# Reading an antibody interface against a DUF1858 protein

The target is a bacterial DUF1858 domain-containing protein, possibly just one domain of it. Its site combines a helical surface of aromatic and aliphatic side chains with loops that offer backbone groups for hydrogen bonding.

Target sequence: MTREGLIKPEMMVGDVLKEYPAVRGKVKELFGAECLQCRSNRLETILYTSWHKGLDPAQVCRELNAVLKAK

Starting antibody Fv: VH: QVQLVQSGAEVKKPGSSVKVSCKASGGNLNDSIFSWVRQAPGQGLEYLGYIFFSNGNANYNEKFKGRVTITADKSTSTAYMELSSLRSEDTAVYYCARLELPLRFTAEIKFVWGQGTMVTVSS VL: DVVMTQSPLSLPVTLGQPASISCRSSQSVTNERGISFLNWFQQRPGQSPRRLIYKASNRASGVPDRFSGSGSGTDFTLKISRVEAEDVGVYYCMQIYKPPYTFGQGTKLEIK

The two are predicted to dock like this:
């Protein structure tokens, strides 16, 4: 059985970075380096941020969770 | 099929507060952003703010900062807007609107309005 | 704040003729991927607004194909190819790119 993953689209970017520091590099790649430093962006959900970046939110979550499964 | 049902009309005195509810049915609420918009009689639409339903984080139009509070209750599928220190110019129809962002970027964005709640502020 | 400016504010139109409404933003509401975060809403007399167009040019489900949107950056247009009696109402553009989200002043469409 495949789990959907621990990182979900409704989670805040800031909470994800705090709870899953291993994804920091992928977040920087997907959302840009300024996303890691911007306080207001950390209070936005992965879904909302992905949408504003023109990225597919489901794919973003899949990529973040793949980092966690890699170890 | 998403529906939004708002609480009934209210008549308030200046200086008091009003809290309007917006109950949602249908759809996955965890992916929803609830917005509040008002329309004074004969005038245009004015945005108050929004809330991420999943985590309760709200963003406000700075014009209303300090007077407006937007909250969500997951157990009742209801969003709330409270406006304090009411003045006669706050007389308006208050709308909630639900923005549902799709998990696939190319899919249609869903944006649904409630029926509106008339708030009248008079002495 | 991003200021949205519509023109005209009042638009009398003869039935069956085209109508065109302009919306200009004080700063770009188009991202680096070319996606414009601009909606168009219709509000018929006595009703809640309803969405016509999202992402500047995509018709929402159930919206007749006589409605079309275009534009990018700071300049956007809503067109109605042939105005019908049911199109009477006020039309608003709205940006959802940068909070606080903002509306244009509205354009009142009337049959003359």
């Amino acid at each position: 059985m495949t789990r959907e993953g621990l990182i979900k689209p409704e989670m805040m970017v800031g909470d994800v970075l705090k709870e899953y520091p291993a994804v920091r590099g992928k977040v920087k790649e997907l959302f840009g380096a300024e996303c890691l430093q911007c306080r207001s962006n950390r209070l936005e959900t992965i879904l909302y941020t992905s949408w504003h970046k023109g990225l597919d939110p489901a794919q973003v979550c899949r990529e973040l969770n793949a980092v966690l499964k890699a170890k | 099929q998403v529906q939004l049902v708002q609480s009934g009309a209210e008549v308030k005195k200046p200086g008091s507060s009003v809290k309007v509810s917006c109950k949602a049915s249908g759809g996955n609420l965890n992916d929803s952003i609830f917005s509040w918009v008002r329309q004074a009689p004969g005038q245009g639409l004015e945005y108050l703010g929004y809330i991420f339903f999943s985590n309760g984080n709200a963003n406000y139009n700075e014009k209303f900062k300090g007077r407006v509070t937007i909250t969500a209750d997951k157990s009742t599928s209801t969003a709330y807007m409270e406006l304090s220190s009411l003045r006669s110019e706050d007389t308006a129809v208050y709308y909630c609107a639900r923005l549902e962002l799709p998990l696939r970027f190319t899919a249609e964005i869903k944006f649904v309005w409630g029926q509106g709640t008339m708030v009248t502020v008079s002495s | 704040d991003v200021v949205m400016t519509q023109s005209p504010l009042s638009l009398p139109v003869t039935l069956g003729q085209p109508a065109s409404i302009s919306c200009r933003s004080s700063q770009s509401v188009t991202n680096e991927r070319g996606i414009s975060f601009l909606n168009w809403f219709q509000q018929r007399p006595g009703q809640s607004p309803r969405r016509l167009i999202y992402k500047a040019s995509n018709r929402a489900s159930g919206v007749p194909d006589r409605f079309s949107g275009s534009g990018s950056g700071t300049d956007f247009t809503l067109k109605i190819s042939r105005v019908e009696a049911e199109d009477v109402g006020v039309y608003y553009c709205m940006q959802i790119y940068k909070p606080p989200y903002t509306f244009g002043q509205g354009t009142k469409l009337e049959i003359k």

Numbering runs sequentially along each chain, and antibody residues are marked heavy or light. All structures and changes in binding described here are computed rather than measured.

In the starting model, heavy Leu101 lies against target Leu47, Tyr48 and Trp51, and CDR-H3 extends to target Asp56 and Ala58. CDR-H2 covers target Glu10, Met12, Glu44 and Thr45, while the light chain meets target Tyr48 and the stretch from Trp51 to Leu55. Each mutant is compared with the baseline, the best design so far.

## Around target Trp51

What does light Ile96Asn do in CDR-L3? It is predicted to be tolerated, with no gain, so the baseline stays. The isoleucine rests against target Trp51. Asparagine is similar in size but polar, and the model cannot place this mutant reliably enough to show what becomes of that contact.

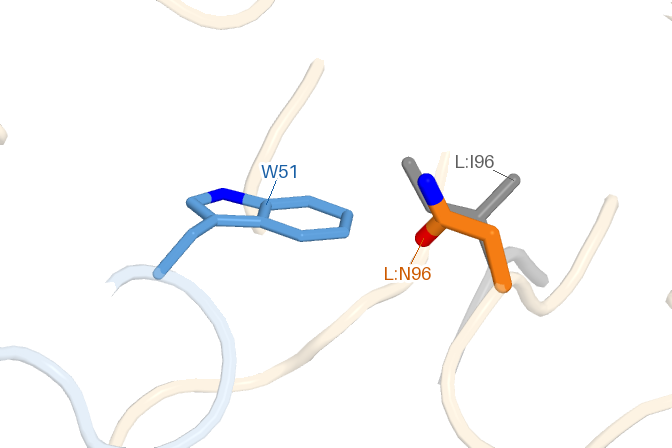
Light Ile96Asn beside target Trp51, with the old side chain gray, the new one orange and the target blue. In every panel, a dashed line is a polar contact in that particular model; a bond that most other predictions lack is treated as absent in the text.

How does a ring fare there, in light Ile96His? Predicted binding is again about the same, and isoleucine is kept. Histidine could in principle stack on target Trp51, but this pose is also uncertain. Together, the two mutants suggest that isoleucine is not essential.

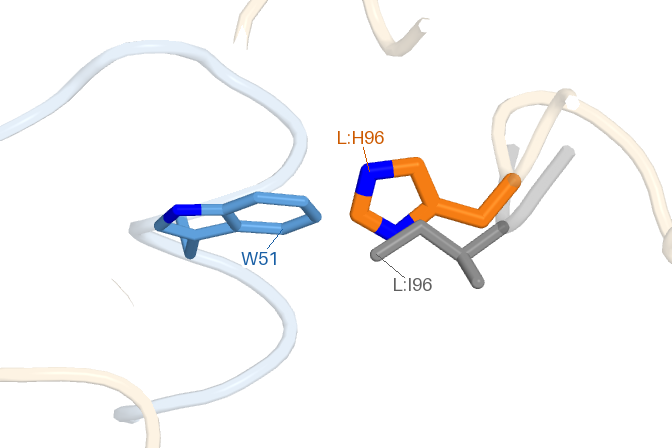
Light Ile96His beside target Trp51.

What follows from heavy Asn55Asp + heavy Phe105Ile? The pair is level with the baseline by the score and is not adopted. In CDR-H2, the asparagine touches target Met12. In CDR-H3, the phenylalanine contacts target Trp51, Gly54 and Asp56, with a backbone hydrogen bond to the last. Without a dependable pose, we cannot tell which contacts survive.

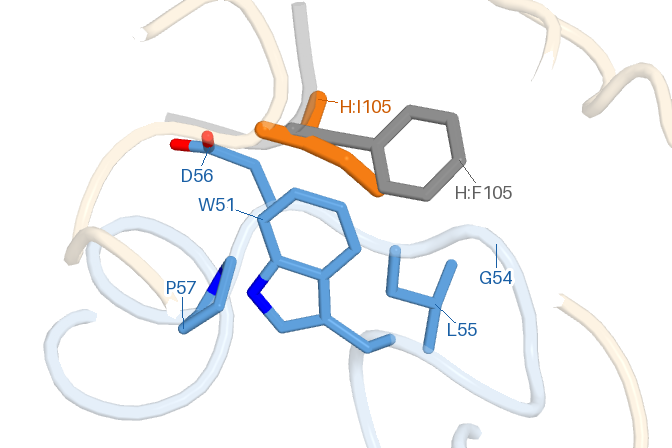
Heavy Phe105Ile with target Trp51 and Gly54 to Pro57.

What happens when heavy Ile109Glu puts a charge into CDR-H3? Predicted binding is far stronger, and this mutant becomes the baseline. Glutamate lies against target Trp51 as isoleucine did, which its two methylene groups allow. Elsewhere, heavy Leu99 now reaches that tryptophan, and heavy Asp31 no longer sits close to the like charge of target Glu10. Fuller packing and less repulsion may explain the gain, though both are indirect effects.

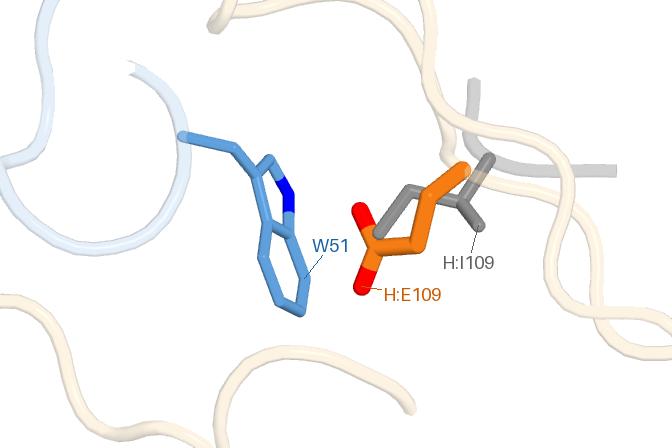
Heavy Ile109Glu against target Trp51.

## The heavy-chain loops

How does heavy Ser54Asn + heavy Leu101Phe compare? By the model, it is far less likely to bind, and it is dropped. Asparagine keeps serine's hydrogen bond to the backbone of target Glu10 but loses the packing there. Phenylalanine meets target Leu47, Tyr48 and Trp51 as leucine did, yet heavy Ile33 parts from target Tyr48, and heavy Leu99 from target Trp51. The larger ring may hold its neighbours off the helix, although neither substitution is tested alone.

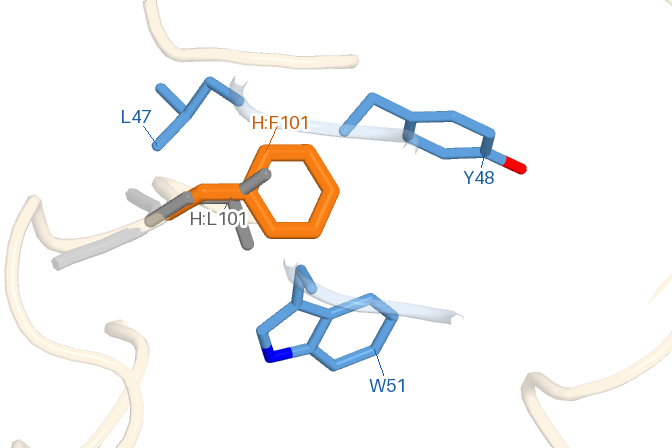
Heavy Leu101Phe among target Leu47, Tyr48 and Trp51.

Further along CDR-H3, what about heavy Arg104Tyr + heavy Phe105Val? This pair is predicted to impair binding and is set aside. Arginine only grazes target Asp56 and Pro57, and tyrosine merely adds a faint contact with target Ala58. Valine lies along target Gly54, Leu55 and Asp56, but lacks phenylalanine's contact with target Trp51 and its backbone hydrogen bond to target Asp56. Those losses are plausible causes, though the tyrosine may contribute.

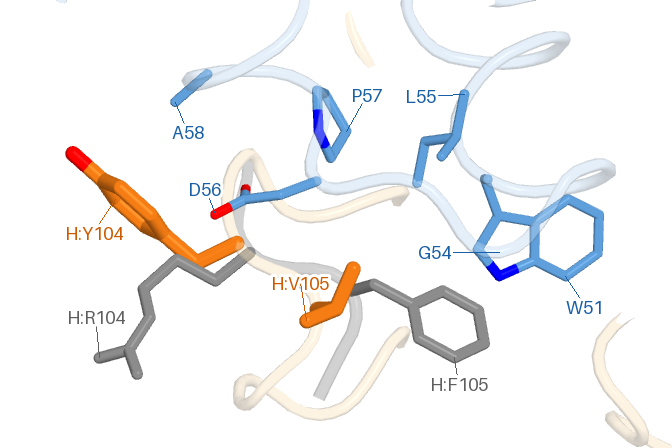
Heavy Arg104Tyr + heavy Phe105Val with target Trp51 and Gly54 to Ala58.

And heavy Arg104Pro alone? Predicted binding is far weaker, so arginine stays. Its faint contacts with target Asp56 and Pro57 hardly explain so large an effect, and the mutant has no trustworthy pose. Proline restricts the backbone and removes an amide hydrogen, so it may distort the loop between heavy Leu103 and Phe105, both of which hydrogen-bond to the target through their backbones.

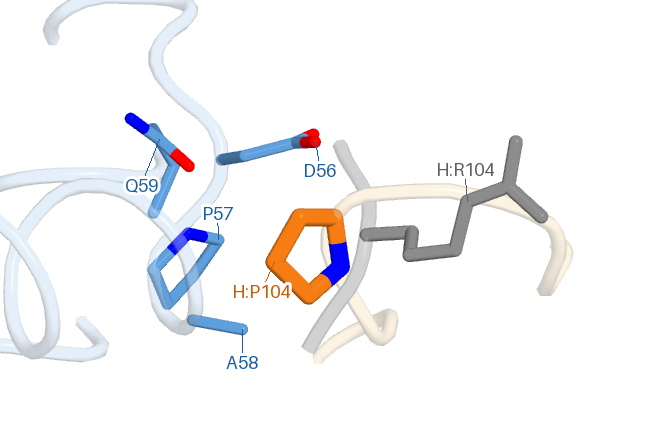
Heavy Arg104Pro laid onto the baseline pose, near target Asp56 to Gln59.

## The rim of the site

What does light Pro99Asp bring to CDR-L3? It is predicted to improve binding and is carried into the baseline. Proline and aspartate both only brush target Tyr48, so the contacts do not explain the result. A change in loop flexibility or local charge is possible.

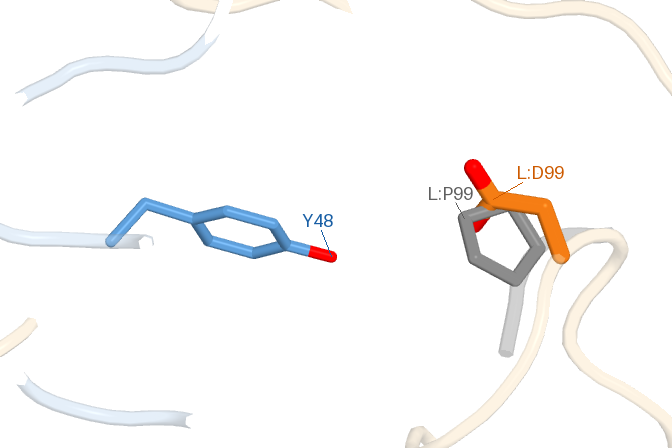
Light Pro99Asp near target Tyr48.

Does heavy Asn30Arg, in CDR-H1, make a difference? By the score, essentially none, and asparagine remains. Both side chains lie against target Glu10, but arginine shows no salt bridge despite its opposite charge. Heavy Ser54 also loses its hydrogen bond to that residue's backbone, which may offset any attraction.

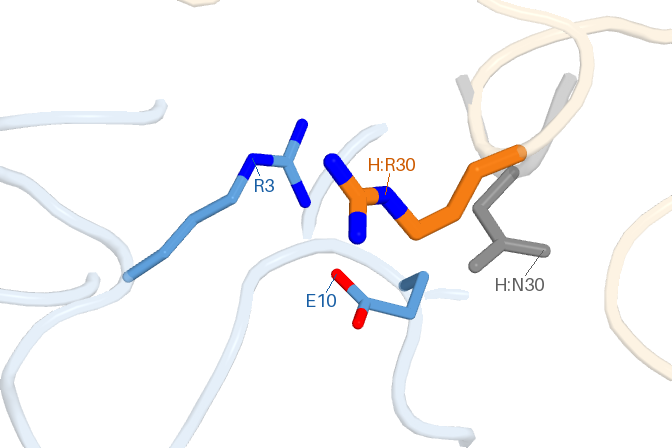
Heavy Asn30Arg with target Arg3 and Glu10.

## The light-chain face

What comes of enlarging a CDR-L1 ring with light Phe37Trp? The substitution is predicted to be neutral and is not retained. Tryptophan preserves the packing against target Trp51 and His52 and adds a hydrogen bond to the latter's backbone. Light Asn31 loses its own bond to that backbone, so one bond appears to replace another.

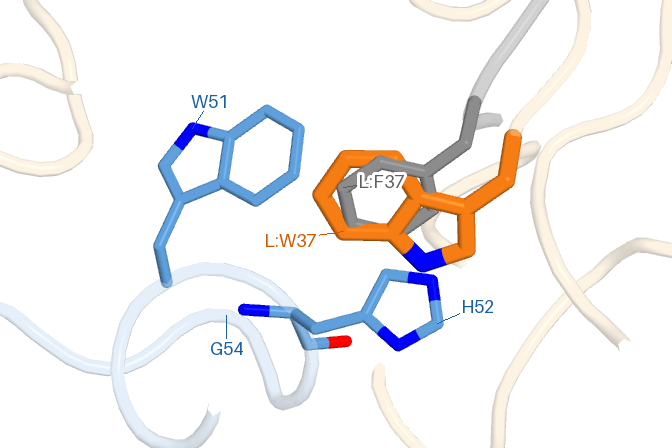
Light Phe37Trp with target Trp51, His52 and Gly54.

Where does light Arg33Thr + light Tyr101Val leave us? The mutant is inferior by the score, and the baseline holds. In CDR-L1, arginine hydrogen-bonds to the backbone of target Lys53 and lies across target Gly54 and Leu55, whereas the shorter threonine scarcely reaches the lysine. In CDR-L3, tyrosine hydrogen-bonds to target Tyr48, whereas valine makes no lasting contact. Lost reach probably matters, but we cannot divide the cost between the two.

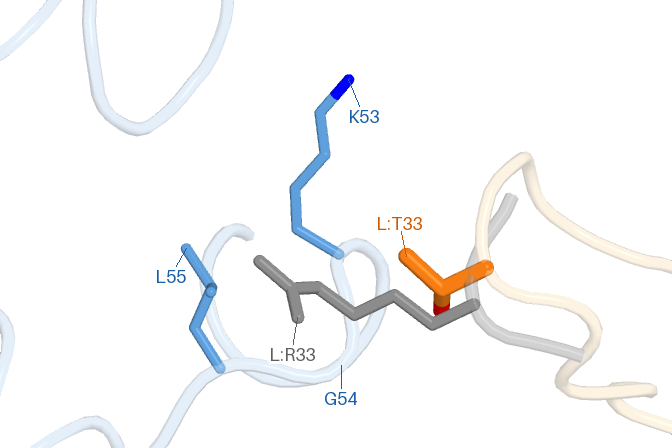
Light Arg33Thr with target Lys53, Gly54 and Leu55.

## Along the target helix

How does the model judge heavy Ile33Phe + heavy Pro102Trp? It predicts the pair to be severely damaging, and neither is kept. The CDR-H1 isoleucine sits against target Tyr48, while the CDR-H3 proline skims target Leu47 and Pro57. Two large rings could crowd the interface, or losing proline could reshape the loop, but with no reliable pose these remain guesses.

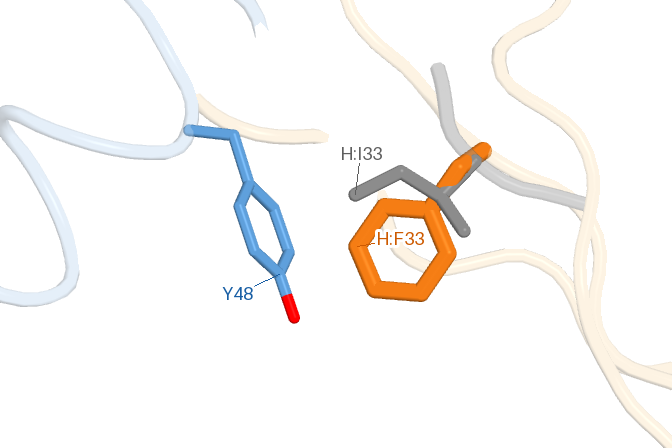
Heavy Ile33Phe beside target Tyr48.

What of heavy Asp31Tyr + light Tyr97Trp? By the model, this mutant is more likely to bind, and both substitutions enter the baseline. In CDR-H1, aspartate hardly reaches target Leu47, whereas tyrosine settles against both target Pro9 and Leu47. In CDR-L3, tryptophan turns a glancing contact with target His52 into real packing. Each ring seems to cover underused surface, though neither can be credited alone.

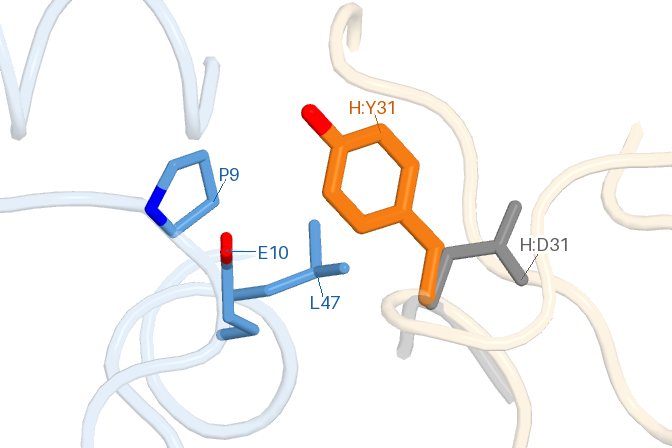
Heavy Asp31Tyr with target Pro9, Glu10 and Leu47.

## The target's flanking loops

Does heavy Asn55Ser matter in CDR-H2? Predicted binding hardly moves, so asparagine stays. In the current baseline it has only marginal contacts with target Glu10, Met12 and Thr45. Serine sits more closely against the methionine, but so small a side chain probably buries little surface.

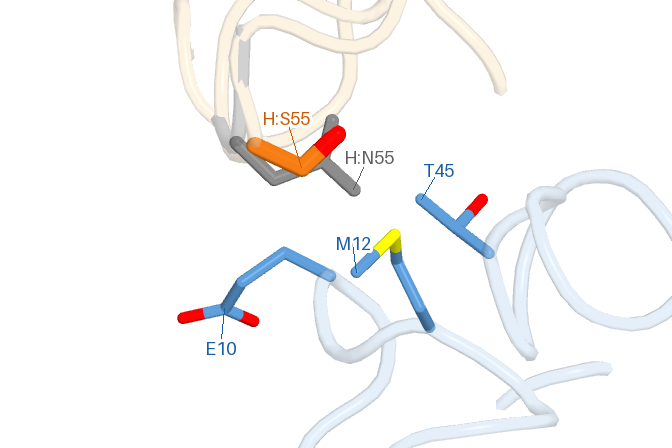
Heavy Asn55Ser with target Glu10, Met12 and Thr45.

What is the effect of heavy Phe105Tyr + light Asn31Lys? Predicted binding is weaker, and the pair is left behind. Tyrosine retains the backbone hydrogen bond to target Asp56, but its packing shifts there from target Gly54. Lysine loses asparagine's bond to the backbone of target His52. Light Trp97 trades packing on that histidine for a backbone hydrogen bond, heavy Ser54 loses packing on target Glu10, and heavy Asn57 gains some on target Leu43. The disturbance around target His52 may be responsible, but the substitutions are not separated.

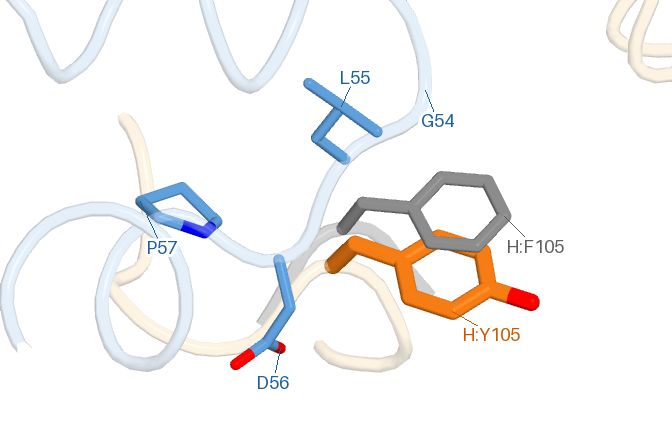
Heavy Phe105Tyr along target Gly54 to Pro57.

What does an added hydroxyl do in light Phe37Tyr? It is predicted to be tolerated without advantage, leaving the baseline unchanged. The ring still rests on target Trp51 and His52, and the residue now hydrogen-bonds to the backbones of both and of target Gly54. As with tryptophan here, new bonds bring no predicted gain, perhaps because they only repay the cost of taking polar groups out of water.

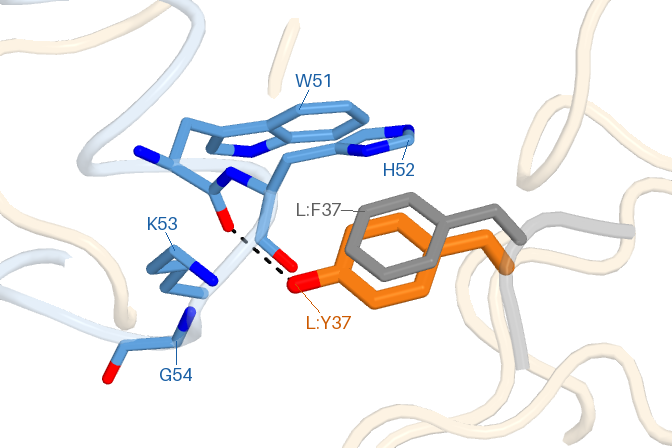
Light Phe37Tyr with target Trp51 to Gly54.

## The whole interface

The best design carries heavy Asp31Tyr + heavy Ile109Glu + light Tyr97Trp + light Pro99Asp. Its predicted binding is far stronger than the starting antibody's, and its interface is modelled with confidence.

Final sequence: VH: QVQLVQSGAEVKKPGSSVKVSCKASGGNLNYSIFSWVRQAPGQGLEYLGYIFFSNGNANYNEKFKGRVTITADKSTSTAYMELSSLRSEDTAVYYCARLELPLRFTAEEKFVWGQGTMVTVSS VL: DVVMTQSPLSLPVTLGQPASISCRSSQSVTNERGISFLNWFQQRPGQSPRRLIYKASNRASGVPDRFSGSGSGTDFTLKISRVEAEDVGVYYCMQIWKDPYTFGQGTKLEIK

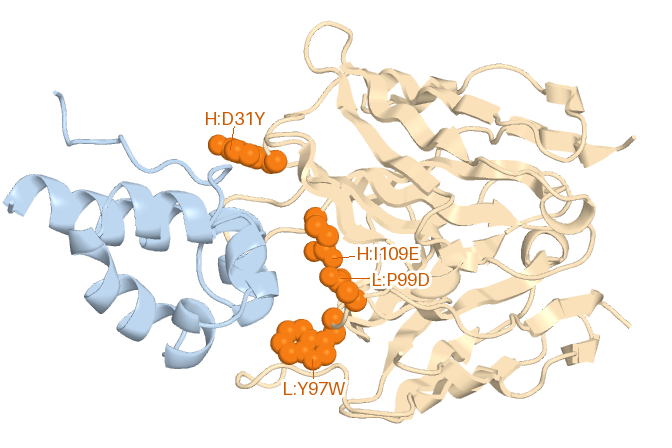
The final complex, with the target pale blue, the antibody pale orange and side chains that differ from the start as orange spheres.

So what does this target want? The predictions favor a close-fitting core over target Leu47, Tyr48 and Trp51, built from aliphatic heavy Ile33, Leu99 and Leu101 and aromatic heavy Phe52 and light Phe37. Beside it, they strongly prefer glutamate to isoleucine at heavy 109. At the rim, they favor aspartate at light 99 and, taken together, large aromatics at heavy 31 and light 97.

They also favor keeping the surrounding hydrogen bonds: from heavy Ser54, light Asn31 and the long light Arg33 to the target backbone, from light Tyr101 to target Tyr48, and from the CDR-H3 backbone to target Asp56 and Ala58. Heavy 55 and light 37 allow some variety, as does light 96, with less structural certainty, while no mutant replacing heavy Phe105 comes out ahead. The predictions argue against proline at heavy 104 and, on the evidence of paired substitutions only, against bulky rings at heavy 33, 101 and 102 or short side chains at light 33 and 101.